Biochemist: The target is a bacterial 3-oxoacyl-[acyl-carrier protein] reductase: MVNNAGLNLDQLLPLTNDEDIDRILNLNIGSVIKLTRNVSRVMLKQNSGSIVNISSIIGSRGFKGTSVYSASKAALDGLTRSLARELGSKGIRVNSLAPGFVDTDMTKNMPEKQKSQIIRRTPMGRLGETDDMTGLVRFLLSPESSFMTGQTIAIDGGLTC

Our starting minibinder has 87 residues: GLKERVDEVFDDPGGAVFVIRVAELVDGPVEEMPPLPPPRPGEPPKRLLVIQIPVDLAASPEARRAGLAFVDFMVRAVEKVVEELNQ

Structure prediction before any mutation:
Amino acid sequence: MVNNAGLNLDQLLPLTNDEDIDRILNLNIGSVIKLTRNVSRVMLKQNSGSIVNISSIIGSRGFKGTSVYSASKAALDGLTRSLARELGSKGIRVNSLAPGFVDTDMTKNMPEKQKSQIIRRTPMGRLGETDDMTGLVRFLLSPESSFMTGQTIAIDGGLTC
Amino acid sequence: GLKERVDEVFDDPGGAVFVIRVAELVDGPVEEMPPLPPPRPGEPPKRLLVIQIPVDLAASPEARRAGLAFVDFMVRAVEKVVEELNQ
Repeated sequence: MVNNAGLNLDQLLPLTNDEDIDRILNLNIGSVIKLTRNVSRVMLKQNSGSIVNISSIIGSRGFKGTSVYSASKAALDGLTRSLARELGSKGIRVNSLAPGFVDTDMTKNMPEKQKSQIIRRTPMGRLGETDDMTGLVRFLLSPESSFMTGQTIAIDGGLTC
Repeated sequence: GLKERVDEVFDDPGGAVFVIRVAELVDGPVEEMPPLPPPRPGEPPKRLLVIQIPVDLAASPEARRAGLAFVDFMVRAVEKVVEELNQ
């Protein structure tokens, strides 16, 4: 499993074939770089924009079985920092939002032992919800964050602090 | 607000790419993203929010469902933001 919300990736690196490695890297970072290039061209014509990369706490805090996924998400945060330096003078901000574990239909069906371990390790004692994300997304779009660029902001209930 | 949620998938060896913009949802490979409309006369430039939430459609059925569930989660969050901005 290679998603933003999942953690239980039981794919140890020695067991990961070349096709899976290439697919994960192309999907999570290669495609993002290409799209961001095209979007930045439009934002430069307008001298305005806000780019929010969806990374993951896994990119900054490693978990067993997530090595390729973690590398791809850490790369997004590197892209964020570099683009912020390139685009900042043009009124374009670039930040990363790094979710922890969130409450989806998939995590609702997770084995209870696994789910309870995540919740127990989370200082706020729960999974993330959509309302936990809306405030930051709105803030990053608004002039209230006009001096914020190049940042990676974890929303994980304290899991990785 | 958002014109349409991006649930569509392009056939791509690496999976699907979703782009969420403030004015509308678009889908497609990076190089096929349609041109954005120019600003209308007399209006301030539109701000663009680009949130990419890729889904690995070649993954196991469980991983694919988890990816799509997270896309739905983030799309709902963005839709709430757009609704608040329109108030």

What is the site like?

Structural biologist: It takes in the target's helical residues from Arg23 to Gln46 and from Thr130 to Leu141, a strand from Ser50 to Ile54, and nearby loops. The starting binder has no reliable placement on the target. Every structure and change in binding we discuss is computed, not measured.

Biochemist: Is it a worse binder with I51Y, Q52M and E84W?

Structural biologist: Yes, it is predicted to bind worse. Two substitutions alter the binder's third strand, and one replaces an acid in its helix with a bulky aromatic. Neither design docks convincingly, so contacts offer no explanation. The start remains our reference.

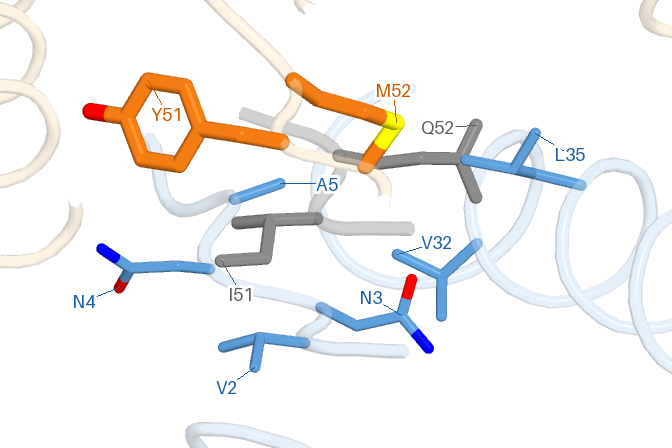
Q52M and I51Y near target Asn4, Val32 and Leu35, with old side chains gray, new ones orange and target residues blue. Only one of the repeated predictions is pictured each time, with dashes for its possible hydrogen bonds; some don't hold up in repeat predictions, and the text doesn't count them.

Biochemist: How would V81E change the interaction?

Structural biologist: It likely wouldn't change the predicted binding. The new helix glutamate lies against target Arg138, but no salt bridge appears despite their opposite charges. Val81 stays.

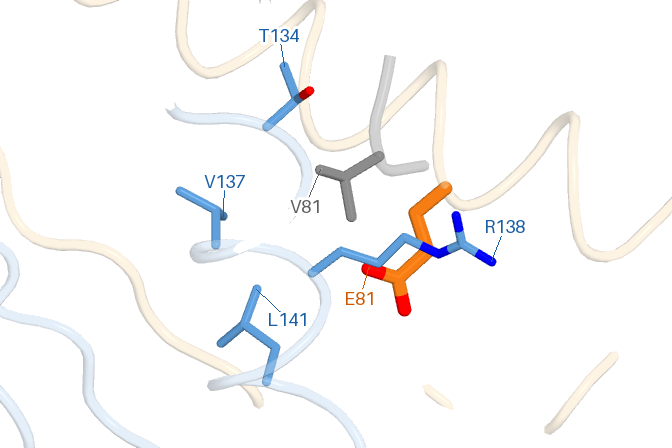
V81E with target Thr134, Val137, Arg138 and Leu141.

Biochemist: Would the F10K variant outcompete the reference?

Structural biologist: Yes, by a wide predicted margin. The binder now has a defined placement, yet Lys10, in its first strand, makes no lasting target contact. Trading an aromatic for a charge may act indirectly, perhaps by disfavoring competing arrangements. This becomes the reference.

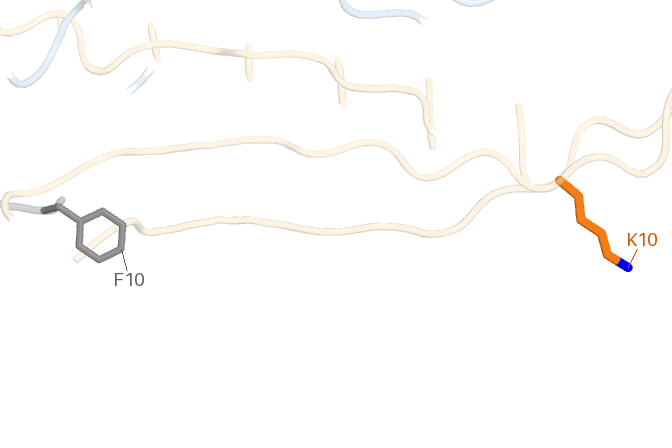
F10K, with no target residue close enough to draw.

Biochemist: Would V17I, K46R and A77V together be a step backward?

Structural biologist: Yes, predicted binding worsens greatly. In the binder's helix, Val77 adds target Thr134 to alanine's contacts with Thr130 and Met133. Position 17 stays unengaged, and loop residue 46 remains peripheral. But the binder shifts, losing a hydrogen bond from its Glu31 to target Asn38 and a salt bridge from its Glu32 to target Arg41. New contacts elsewhere apparently don't compensate, and we keep the reference.

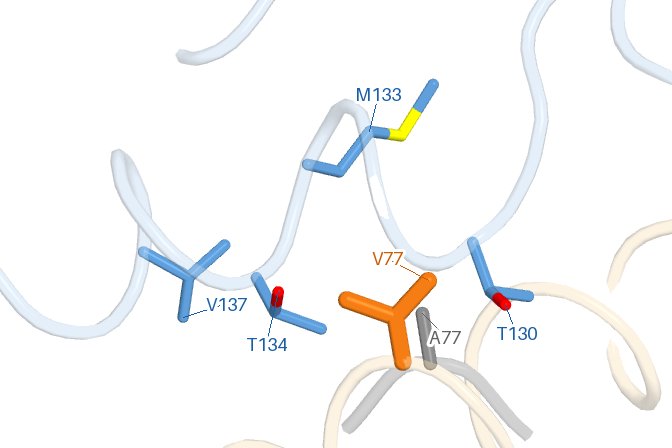
A77V with target Thr130, Met133, Thr134 and Val137.

Biochemist: Is it a worse binder with P13N, V17I and A77V?

Structural biologist: No, it is predicted to bind better. The binder repositions, and Ile17, in its second strand, now meets target Ser31, Val32 and Leu35. Val77 extends to target Thr134 and Val137, while loop residue Asn13 grazes target Arg23 and Asn26, where proline had no lasting contact. Larger aliphatic side chains plausibly suit these greasy patches, but the previous variant had both, so context matters. All three carry forward in the new reference.

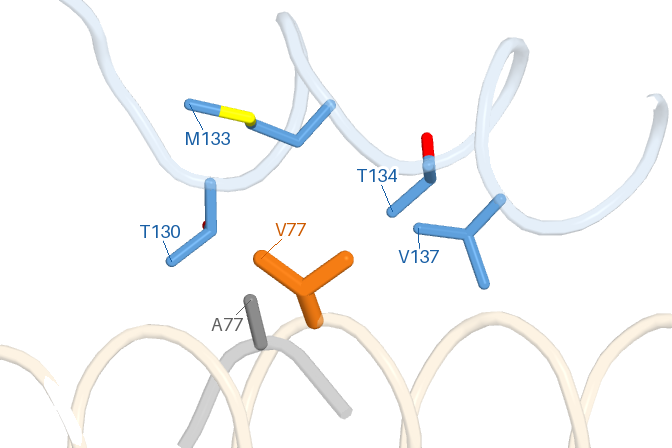
A77V beside target Thr130, Met133, Thr134 and Val137.

Biochemist: What would N13I, V30G and P54W do to the interaction?

Structural biologist: They would weaken it sharply, the prediction says, leaving no reliable placement. The binder's Pro54 fits against target Leu27 and Val32, where tryptophan may be too large. Its Asn13 and Val30 make only light contacts, but I can't separate the three effects.

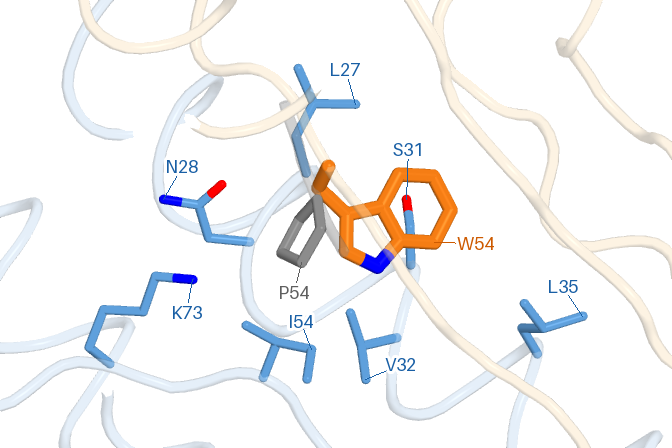
P54W with target Leu27, Asn28, Ser31, Val32 and Leu35.

Biochemist: Would N13R alone outcompete the reference?

Structural biologist: No, it is expected to lose badly. The binder moves, position 13 leaves target Arg23 and Asn26 to brush Pro143, and binder Ile17 loses all three partners. A long positive side chain may be unwelcome near Arg23.

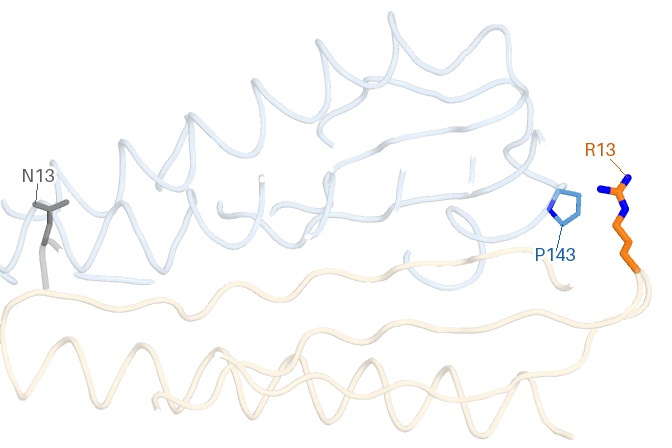
N13R with target Pro143.

Biochemist: Would G15K be a setback?

Structural biologist: Yes, a large predicted one. Gly15, in the binder's second strand, just reaches target Leu27, whereas lysine finds no stable partner. The binder shifts and its Ile17 again disengages. Perhaps there is little room for a side chain here.

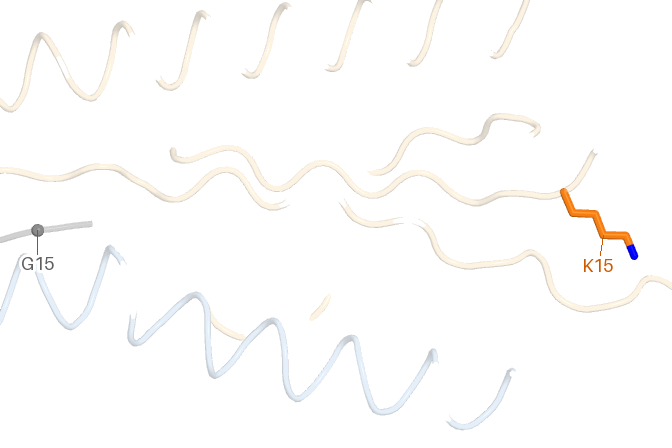
G15K, with no target residue within drawing range.

Biochemist: Do D56A, A58S and F70Y make it a worse binder?

Structural biologist: Yes, far worse in the prediction. Binder Ala56 gains contacts with target Ile24, Leu27 and Asn28 but gives up aspartate's salt bridge to Arg23, which Ser58 also touches less than alanine does. In the binder's helix, Phe70 nestles among target Asn4, Ile54, Pro99 and Val102; tyrosine keeps only Val102 and adds Ala5. Its hydroxyl may suit that largely nonpolar pocket poorly, though binder Ile17 loses its contacts too.

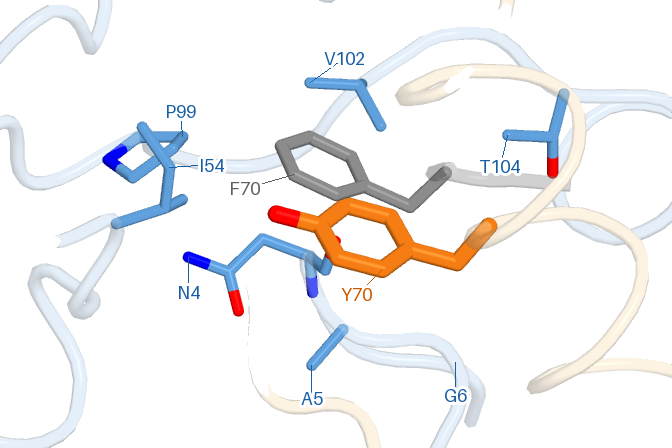
F70Y with target Asn4, Ala5, Ile54, Pro99 and Val102.

Biochemist: How would E31I, A66E and L85G affect binding?

Structural biologist: They are predicted to weaken it greatly. Binder loop residue 31 trades a light contact with target Asn38 for one with Leu35. In the helix, Glu66 brings a charge against nonpolar target Val2 and Met106, and Gly85 loses leucine's contact with target Arg138. A backbone hydrogen bond from binder Gln52 to target Ile54 also disappears. Any of these could contribute.

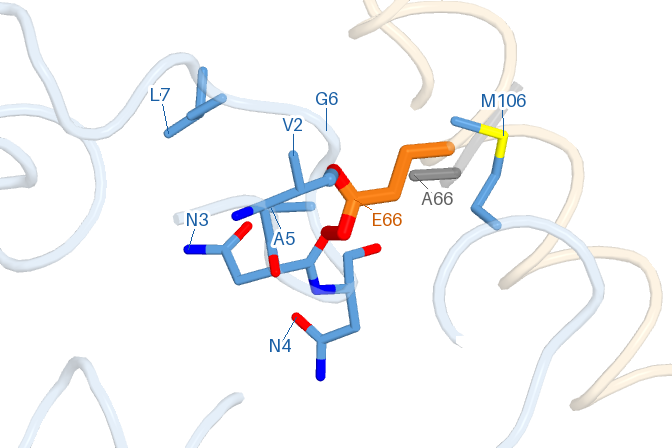
A66E with target Val2, Asn3, Ala5 and Met106.

Biochemist: Would P35Q win out over the reference?

Structural biologist: No, it is expected to lose. The binder's Pro35 rests against target Lys45, while glutamine holds no contact. The binder shifts and its Ile17 comes away, so proline's rigidity may help hold this loop in position.

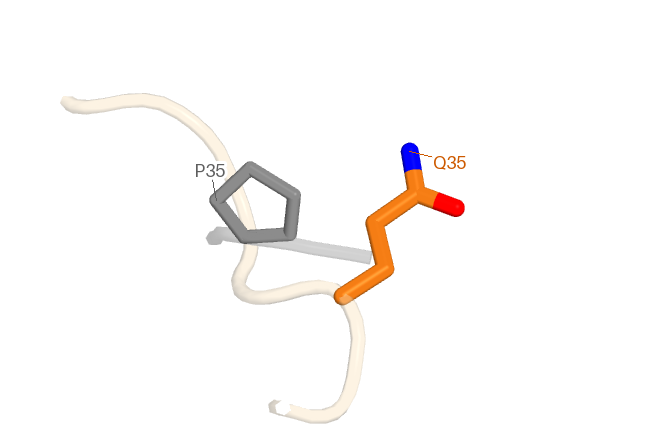
P35Q, with no target residue near enough to show.

Biochemist: Would L36H, I53A and A59L be a step backward?

Structural biologist: Yes, predicted binding falls steeply, and no dependable placement remains. In the reference, binder Leu36 lies against target Gln46, strand residue Ile53 meets target Ile54, and Ala59 skims target Arg23. Shrinking Ile53 could leave a nonpolar gap, but the variant doesn't isolate that.

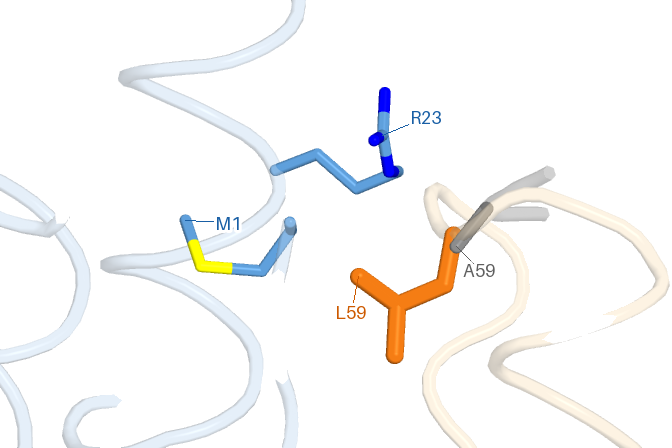
A59L with target Met1 and Arg23.

Biochemist: Is it a worse binder with M33F, F73T and M74E?

Structural biologist: Yes, much worse by prediction, again without convincing docking. The binder's Met33 covers target Val39 and Val42. Its helix residue Phe73 spans target Val102, Thr104, Glu129, Thr130 and Met133, and its Met74 also meets Met133. A small threonine and a charged glutamate probably replace that hydrophobic surface poorly, although the loop substitution may matter too.

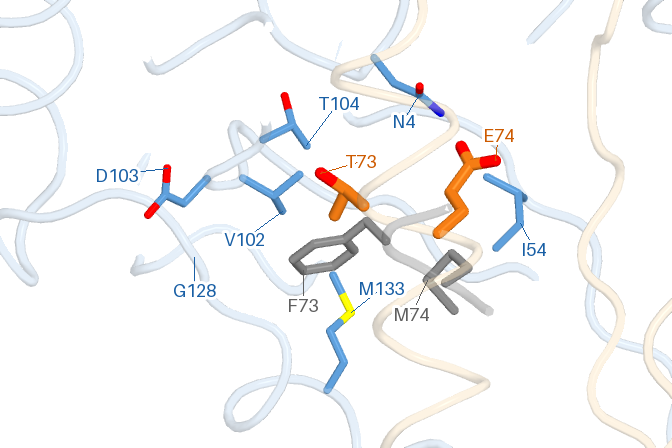
F73T and M74E with target Ile54, Val102, Thr104 and Met133.

Biochemist: How would V30H change the interaction?

Structural biologist: It would weaken it considerably, in the prediction. The binder's loop valine lightly touches target Leu35 and Val39, whereas the larger, more polar histidine only brushes Ser31. The binder moves, stripping its Ile17 of contacts, which may explain the size of the loss.

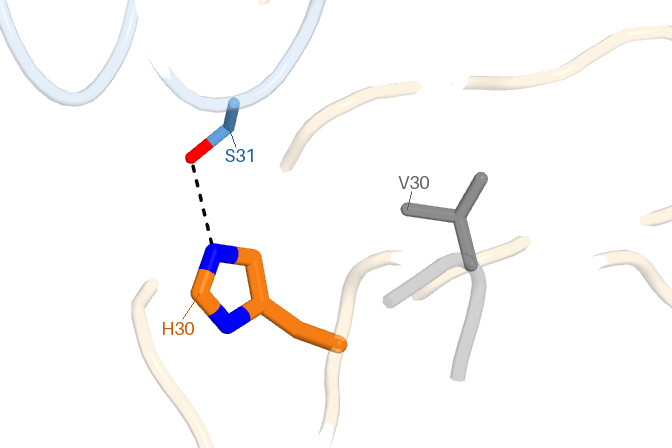
V30H with target Ser31.

Biochemist: Would K46R alone outcompete the reference?

Structural biologist: Yes, it is predicted to. The binder's Lys46 only skims target Ser48, while Arg46 forms a backbone-mediated hydrogen bond with it. The charge is unchanged, so the gain may reflect better loop positioning. This substitution also appears in an earlier losing triple, which shows how little a combination says about each member. We keep it.

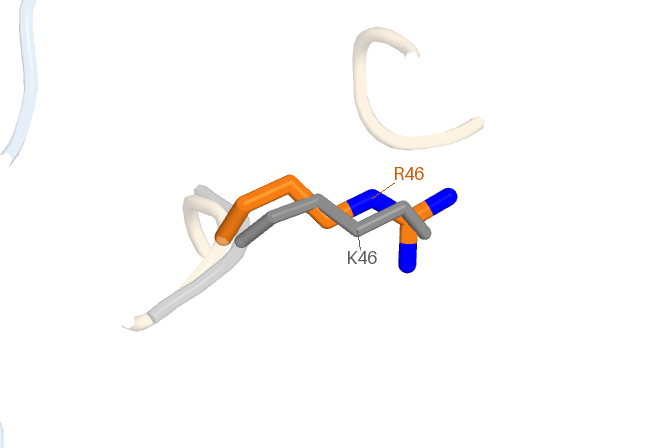
K46R, with no target residue close enough to draw.

Biochemist: Which design is best overall?

Structural biologist: The one carrying F10K, P13N, V17I, K46R and A77V, which docks convincingly and is predicted to bind far better than the start: GLKERVDEVKDDNGGAIFVIRVAELVDGPVEEMPPLPPPRPGEPPRRLLVIQIPVDLAASPEARRAGLAFVDFMVRVVEKVVEELNQ

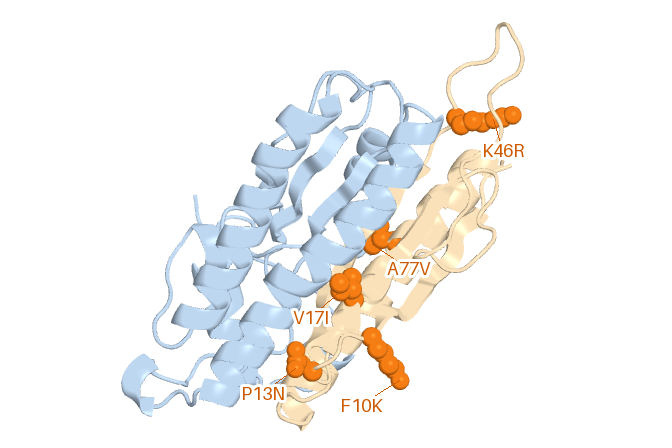
The final complex, with the target pale blue, the binder pale orange and side chains differing from the start as orange spheres.

Biochemist: So what does this target want from a binder?

Structural biologist: The predictions favor a paired strand and a helix with a hydrophobic face. Binder Leu48, Val50 and Gln52 make backbone hydrogen bonds along target Ser50, Val52 and Ile54, with nonpolar Ile51, Ile53 and Pro54 adding side-chain contacts. The helix supplies aromatic Phe70 and Phe73 around target Val102, then aliphatic Met74, Val77 and Val81 along target Met133 to Arg138. Binder Ile17 covers target Val32 and Leu35, a contact lost in several weaker variants.

At the edges, they favor complementary polar groups: binder Asp56, Lys80 and Glu84 pair with target Arg23, Asp131 and Arg138 respectively, and binder Arg46 bonds to target Ser48. Lys10 is worth keeping even without direct contact.

On the binder, they argue against long positive side chains at 13 and 15, histidine at 30 and glutamine in place of Pro35. More tentatively, since the evidence comes from combinations, they disfavor bulk at 54 and polar replacements on the helix's hydrophobic face.